# Mutating a minibinder against a UbiE/COQ5 family methyltransferase

The target was a UbiE/COQ5 family methyltransferase from Micrococcaceae, possibly a single domain of it.

Target sequence: MDSSSNNNVRTFSPRSSLTARDPGLAFTDGSMQFEAWSEALWDPAARTIVAATQLKEGERVLDACCGSGAATIPAALAVGASGSVDGVDLSSGLLASAGKKLGAAHILNTTLTHADVTAWRGHRTFDAVLCSYSIFFFQDMSDGVAHLLSMLRPDGRIVLNTWVRGALSPLAELILQAAITERPRLAEVIPLANQNMDLISNADSLHDWLAKLGLTAIEVETHPLKLSVDAEMAWALVMGSGWRTLLPRDPDAIARVSKEFLGSIRALGSQVEFNSDTLVAKASKA

The site was mostly helical. It combined hydrophobic target residues, including F136, F137, L186, V189, L192, W243 and L246, with the arginines R21, R183, R185 and R249.

Starting 65-residue minibinder: SDDELEEEIRRYFDEDPVSKLIQENREVIIGLLVEMMKEDDPDGEYTFEDVREALKEVRFILNFR

The predicted pose of the binder on its target:
Amino acid sequence: MDSSSNNNVRTFSPRSSLTARDPGLAFTDGSMQFEAWSEALWDPAARTIVAATQLKEGERVLDACCGSGAATIPAALAVGASGSVDGVDLSSGLLASAGKKLGAAHILNTTLTHADVTAWRGHRTFDAVLCSYSIFFFQDMSDGVAHLLSMLRPDGRIVLNTWVRGALSPLAELILQAAITERPRLAEVIPLANQNMDLISNADSLHDWLAKLGLTAIEVETHPLKLSVDAEMAWALVMGSGWRTLLPRDPDAIARVSKEFLGSIRALGSQVEFNSDTLVAKASKA
Amino acid sequence: SDDELEEEIRRYFDEDPVSKLIQENREVIIGLLVEMMKEDDPDGEYTFEDVREALKEVRFILNFR
């Protein structure tokens, strides 16, 4: 009751330990599960982004929302010792994984920063900006991408990716149905998310959206990737991705959702096929 | 209380730039926030920071894929 009277001073109540909901903490808590998907999903996807960027030795790269470094590492190798990469991410746990990979590879041209990239600014402009599977998490997609572009040199390029409409089915639907058993209000909220994603979920709309931001030389390609997973790997995707935010933080509630989800997955068979089809967009700043 | 939570949430949306979609659907978003606050603390005691952190998570949910 008393907490509302002092908005200028953060008052910690005895129960406030259950109320921290920072998305960076969610990805940190799930960083091992995120990493379990690196070989099958994040690394192949990152190779398409880096290839599309056509990086040259000596270039300066921003890897916006770099996670555990799937695009960071190949970008750092491509630009070489005379170039540089700045990786920025909200998750300290994913950044710790990225740091270990960079150390193991003896990569010295990369700086990792724990920050919200839409509120962060590098000291110098970049030749290229990479942004993997992340623009849909910005508070405002247009403002967030415009901020990234403000750090890109004239004639520099941005390469980003996002899911094709219908990607991740049936896993996406099954986790949603399981989560609804603990959060019934999701049934009312998720249809709104579908409307929001219409801007970027097919090649034509993504192209037009980028053109409205003033970008030119826009190329959008679809990269198909079909995967087959067992129930444990499907659950790892839930816990290691933004899907984790569908769940309550109470471990008992998570266990009930997990039981529901695993039951639904296993009812489909020992392996479930899904597509992870991705739009990759490359565009130039005028 | 639920009424106090809804008032804080409504004021937050009015003061903070949010996407047009969120603003047009405030009552649905408030419903989910109330649900989330109650799952964390059934007695309904929470701070403005608790609400703000839950809104960050709701924004991630709105981009569900």

The binder met this site through helix 2, helix 3 and a short C-terminal loop. Each variant carried mutations in the binder and was compared with the baseline, the best design up to that point. All structures and binding outcomes here were computed rather than measured.

## N25Q+E35P

The binder with N25Q+E35P was predicted to be a much weaker hit than the baseline. On helix 2, N25 had rested against target L192, while E35 had lain along target R183 and R185 and hydrogen-bonded to the R185 backbone. The variant could not be placed reliably. Proline cannot make that side-chain bond and tends to disrupt helices, so it was the likelier cause, although the mutations were not separated.

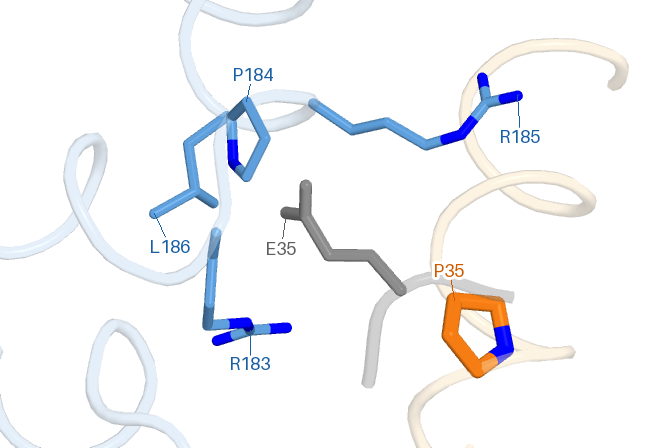
E35P beside target R183, P184, R185 and L186, with the old side chain gray, the new one orange and target residues blue. Dashes in these pictures mark polar contacts in a single prediction; the text counts only contacts that most of the models share.

## E35Y+F60L

Binding was modelled for E35Y+F60L, which hurt it badly. Binder F60, on helix 3, had sat among target P23, F27, F137 and T245. Leucine may have filled that space less well, and tyrosine at binder position 35 removed a negative charge beside target arginines. No dependable complex emerged to check either explanation.

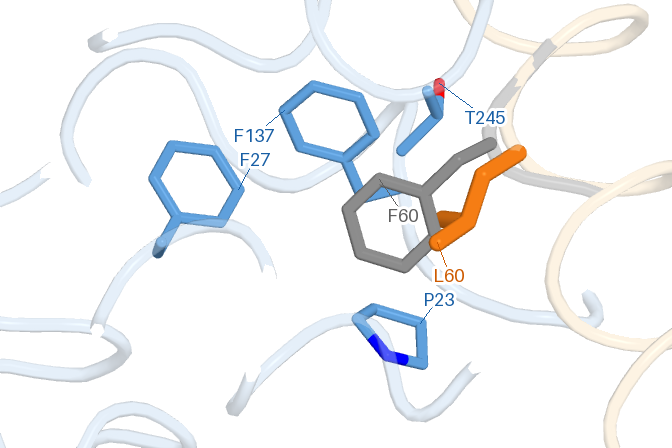
F60L overlaid on the baseline pose, with target P23, F27, F137 and T245.

## N25M+E35M

In mutant N25M+E35M, predicted target binding was diminished, and the binding geometry was uncertain. Methionine could in principle suit target L192, next to binder position 25. At position 35, however, it offered neither glutamate's charge nor a good acceptor for the target R185 backbone, which may have outweighed any gain in packing.

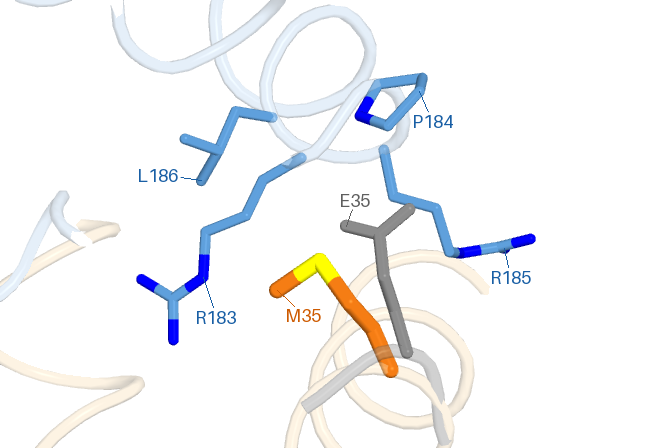
E35M with target R183, P184, R185 and L186.

## D40Q+R59L

D40Q+R59L gave a far weaker predicted hit than the baseline. Binder D40, on helix 2, had formed salt bridges with target R21 and R249, and binder R59, on helix 3, had leaned on target Q139. The variant found no convincing placement. Neutral glutamine cannot form salt bridges, and leucine cannot hydrogen-bond through its side chain, so either mutation could have been a poor match for these polar neighbours.

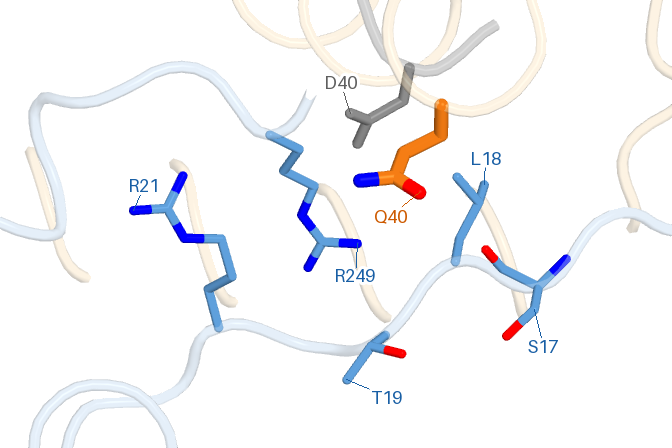
D40Q near target L18, T19, R21 and R249.

## E39D+E49I

Evaluation of E39D+E49I showed a large loss in predicted binding. Binder E39 had reached from helix 2 to pair with target R21 and R183 and touch P248, whereas binder E49, on helix 3, had no consistent partner. Aspartate keeps the charge but is one methylene shorter, so reach may have mattered. With the new complex unresolved, a cost from the isoleucine remained equally possible.

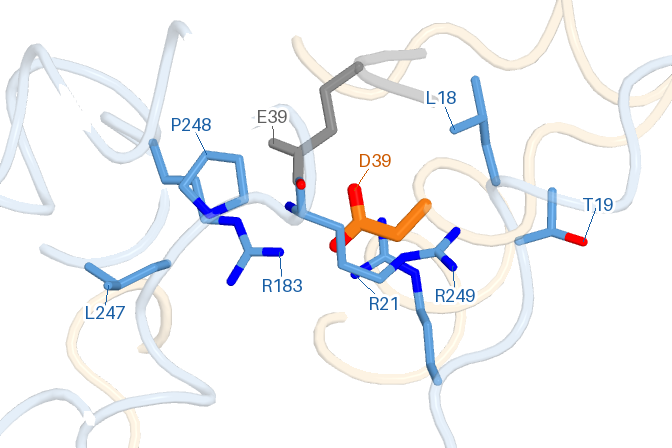
E39D superimposed on the baseline pose, near target R21, R183, P248 and R249.

## M36E+N63V

For mutant M36E+N63V, computed binding was sharply diminished, and no trustworthy pose remained. Binder M36, on helix 2, had contacted target R21. Binder N63, on helix 3, had nestled against target F136 and F137 and hydrogen-bonded to N196 and the F136 backbone. Valine lacks that amide and is less comfortable in a helix. Glutamate at position 36 might have attracted target R21, but it also added charge close to the binder's own E39 and D40.

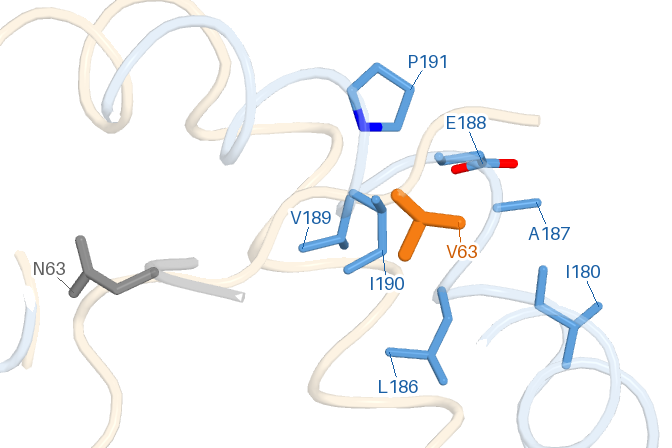
N63V overlaid on the baseline pose, with target L186, E188, V189 and I190 among the residues drawn.

## G31D+L32Q

The binder with G31D+L32Q was expected to be a much weaker hit than the baseline. On helix 2, G31 had only grazed target R185, but L32 had fitted against R185, L186 and V189. A polar amide probably suited that largely hydrophobic patch poorly. Any attraction between the new aspartate and target R185 could not be assessed, because the variant's position was uncertain.

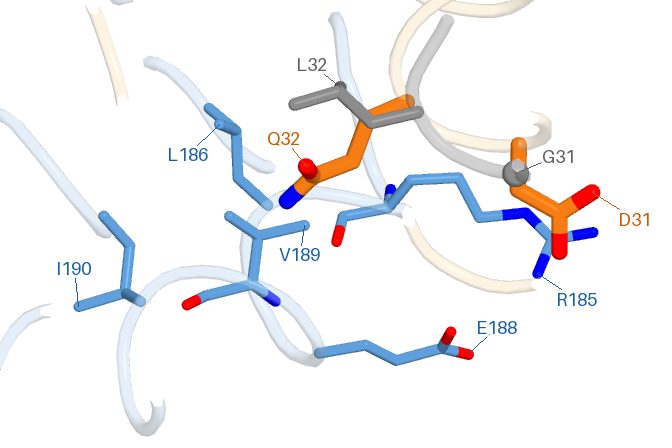
G31D+L32Q placed on the baseline pose, near target R185, L186, E188 and V189.

## M36I

Binding was computed for M36I, which helped it. Binder M36 had packed against target R21 and bonded to it through the binder backbone, whereas I36 lay against target R183. The pose shifted: binder L21 gained contact with target Q195 and binder I29 with target V189, while binder E39 lost its salt bridge to target R21. The shorter, branched side chain may have let helix 2 settle more favorably while keeping this position hydrophobic. M36I was carried forward as the new baseline.

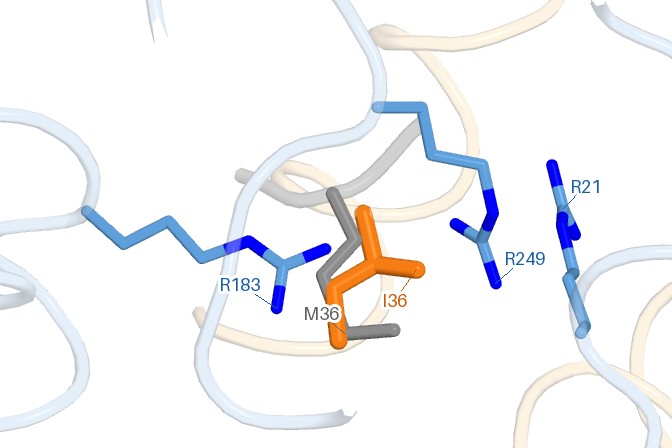
M36I among target R21, R183 and R249.

## E35Y+I36Q

In mutant E35Y+I36Q, predicted binding fell steeply, and the baseline was kept. Both original residues had touched target R183, and binder E35 had also touched target R185. The new contacts could not be established. Removing an acid near these arginines and making position 36 polar could each have been costly. E35Y had also appeared in an earlier large loss, but there too it had a companion mutation.

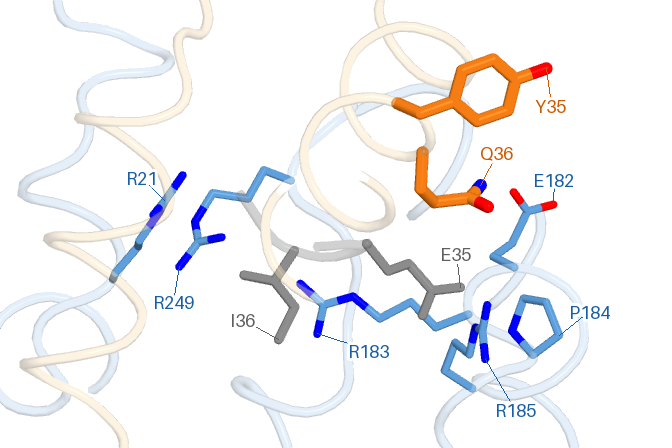
E35Y+I36Q overlaid on the baseline pose, with target R21, R183, R185 and R249.

## I29F+R65E

I29F+R65E was modelled as a far weaker hit than the baseline, with no well-defined complex. Binder I29, on helix 2, had met target V189, where a phenyl ring may have been too bulky. The binder's terminal R65 had only brushed target residues such as W163, N194 and M197. Reversing its charge might have disturbed the loop, but such light contacts offered little explanation.

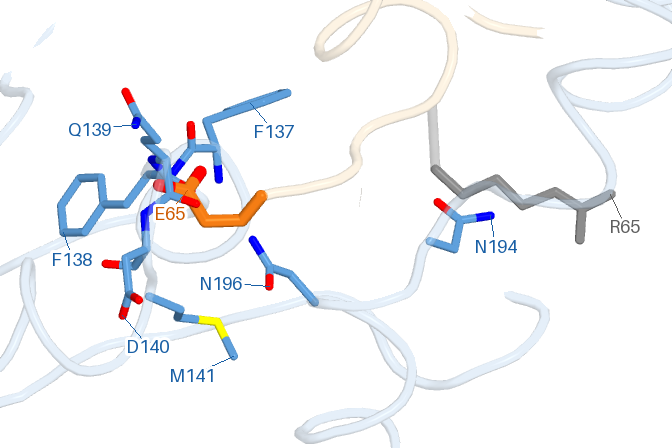
R65E superimposed on the baseline pose, with target F137, Q139, D140, N194 and N196.

## E39I+E53V

When E39I+E53V was evaluated, it greatly hurt predicted binding. Binder E39 had kept a salt bridge to target R183 and contact with P248, while binder E53, on helix 3, had skimmed target R21. No reliable arrangement was found for the variant. Loss of the salt bridge was a plausible cause, and adding β-branched residues may also have destabilized the helices.

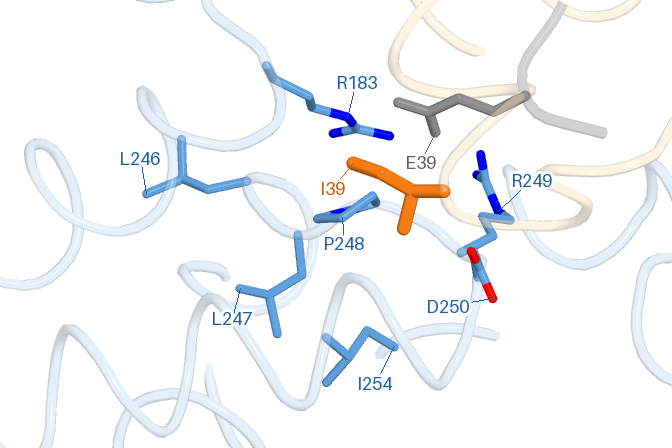
E39I placed on the baseline pose, near target R183, L246, P248 and R249.

## D16F+E53K

For mutant D16F+E53K, predicted target binding was enhanced. Binder position 16, in a loop, had no persistent target contact before or after. Binder K53 lightly touched target L18 and R21, much as E53 had touched R21. The pose moved, separating binder L21 from target Q195 and binder I29 from target V189. These contacts did not explain the gain, and neither mutation could be credited alone. Both joined M36I in the baseline.

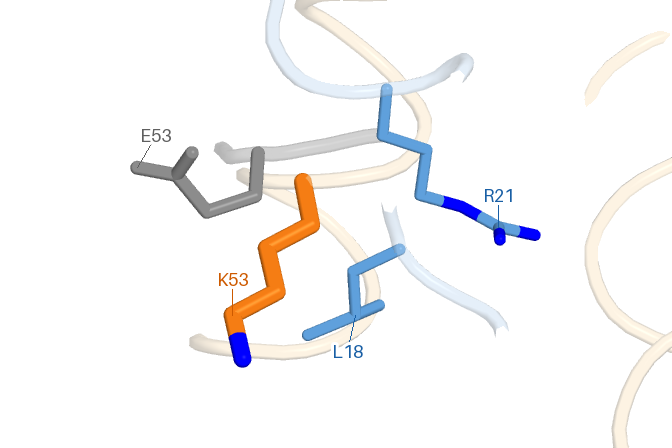
E53K beside target L18 and R21.

## E35Q+R65F

The binder with E35Q+R65F was predicted to be a comparable hit to the baseline. Binder Q35 kept glutamate's packing against target R183 and R185 and its bond to the R185 backbone, suggesting that shape and hydrogen bonding mattered more than charge there.

Binder F65 replaced arginine's glancing contacts with packing against target L176 and L246 and a backbone-to-backbone bond with N194. Binder L21 gained contact with target L192, but binder F64 lost target L246. Gains and losses may have cancelled, and the baseline stayed unchanged.

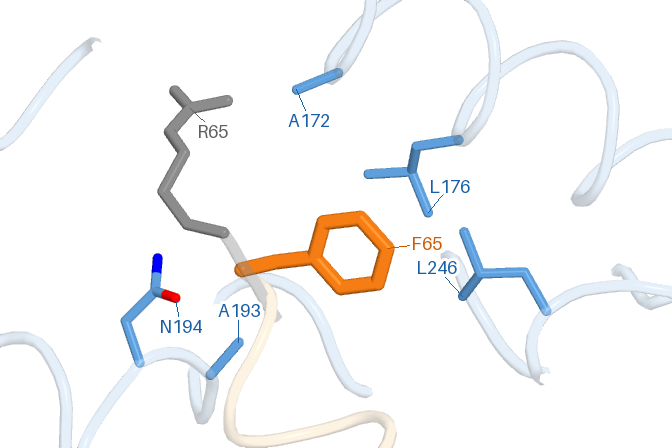
R65F with target A172, L176, A193, N194 and L246, the old binder overlaid on the new pose.

## F64I+R65F

Binding was modelled for F64I+R65F, which helped it. Binder F64 had contacted target A172, L176, W243 and L246. The smaller I64 sat against target F137, G242, W243 and L246, and its backbone bonded to W243. Binder F65, replacing the loosely held arginine, settled among target L176, I190, A193 and L246, with its backbone bonded to N194.

Binder R59 also gained a hydrogen bond to target Q139, and binder L62 a backbone-to-backbone bond with target N194. In exchange, binder F60 lost target F27, and binder I61 lost target L186 and L246. Since R65F had brought no net gain alongside E35Q, isoleucine may have helped the neighbouring ring fit, though neither mutation was tested alone. Both were carried forward.

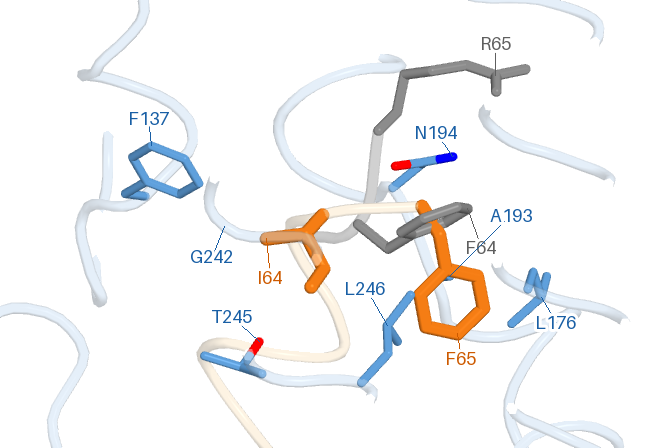
F64I+R65F with target F137, L176, A193, N194, G242 and L246.

## The final design

The best design overall carried D16F+M36I+E53K+F64I+R65F. It was predicted to bind far better than the starting design, and its interface was modelled with confidence.

Final sequence: SDDELEEEIRRYFDEFPVSKLIQENREVIIGLLVEIMKEDDPDGEYTFEDVRKALKEVRFILNIF

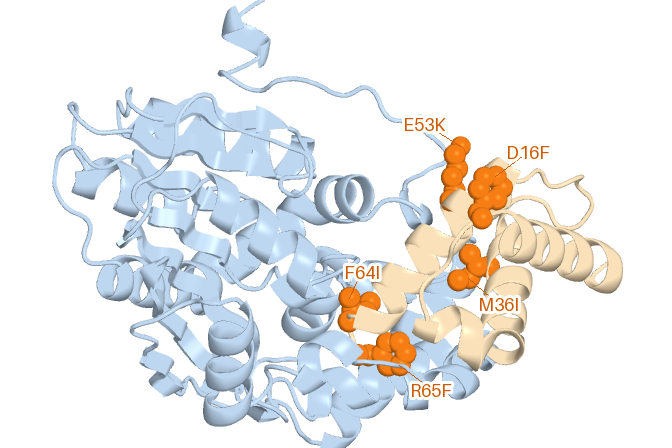
The whole final complex, with the target pale blue, the binder pale orange and side chains that differ from the start as orange spheres.

## What the predictions favored

Along binder helix 2, the predictions favored hydrophobic L21, V28, I29 and L32 facing the target surface around L186, V189 and L192. Isoleucine at binder position 36, against target R183, was the only improvement traced to a single mutation. The target's arginines were matched by binder acids, with E39 paired to R183, D40 to R21 and R249, and E57 to R183 and R249. Binder position 35 appeared to need a side chain that could bond to the target R185 backbone, as glutamate and glutamine did.

Toward the binder's C-terminus, the favored design kept aromatic F60 against target P23 and F137, and polar R59 and N63 bonded to target Q139 and the F136 backbone, respectively. It ended in branched I64 and aromatic F65, which covered the hydrophobic surface around target L246 while their backbones bonded to target W243 and N194.

The predictions argued against proline, tyrosine or methionine at binder position 35, polar residues at 32 or 36, shortening or removing the acid at 39, and neutralizing 40. Variants with phenylalanine at 29, leucine at 60, valine at 63 or glutamate at 65 also fared poorly. Each of these cautions came from paired mutations, so the blame on any one position remained an inference.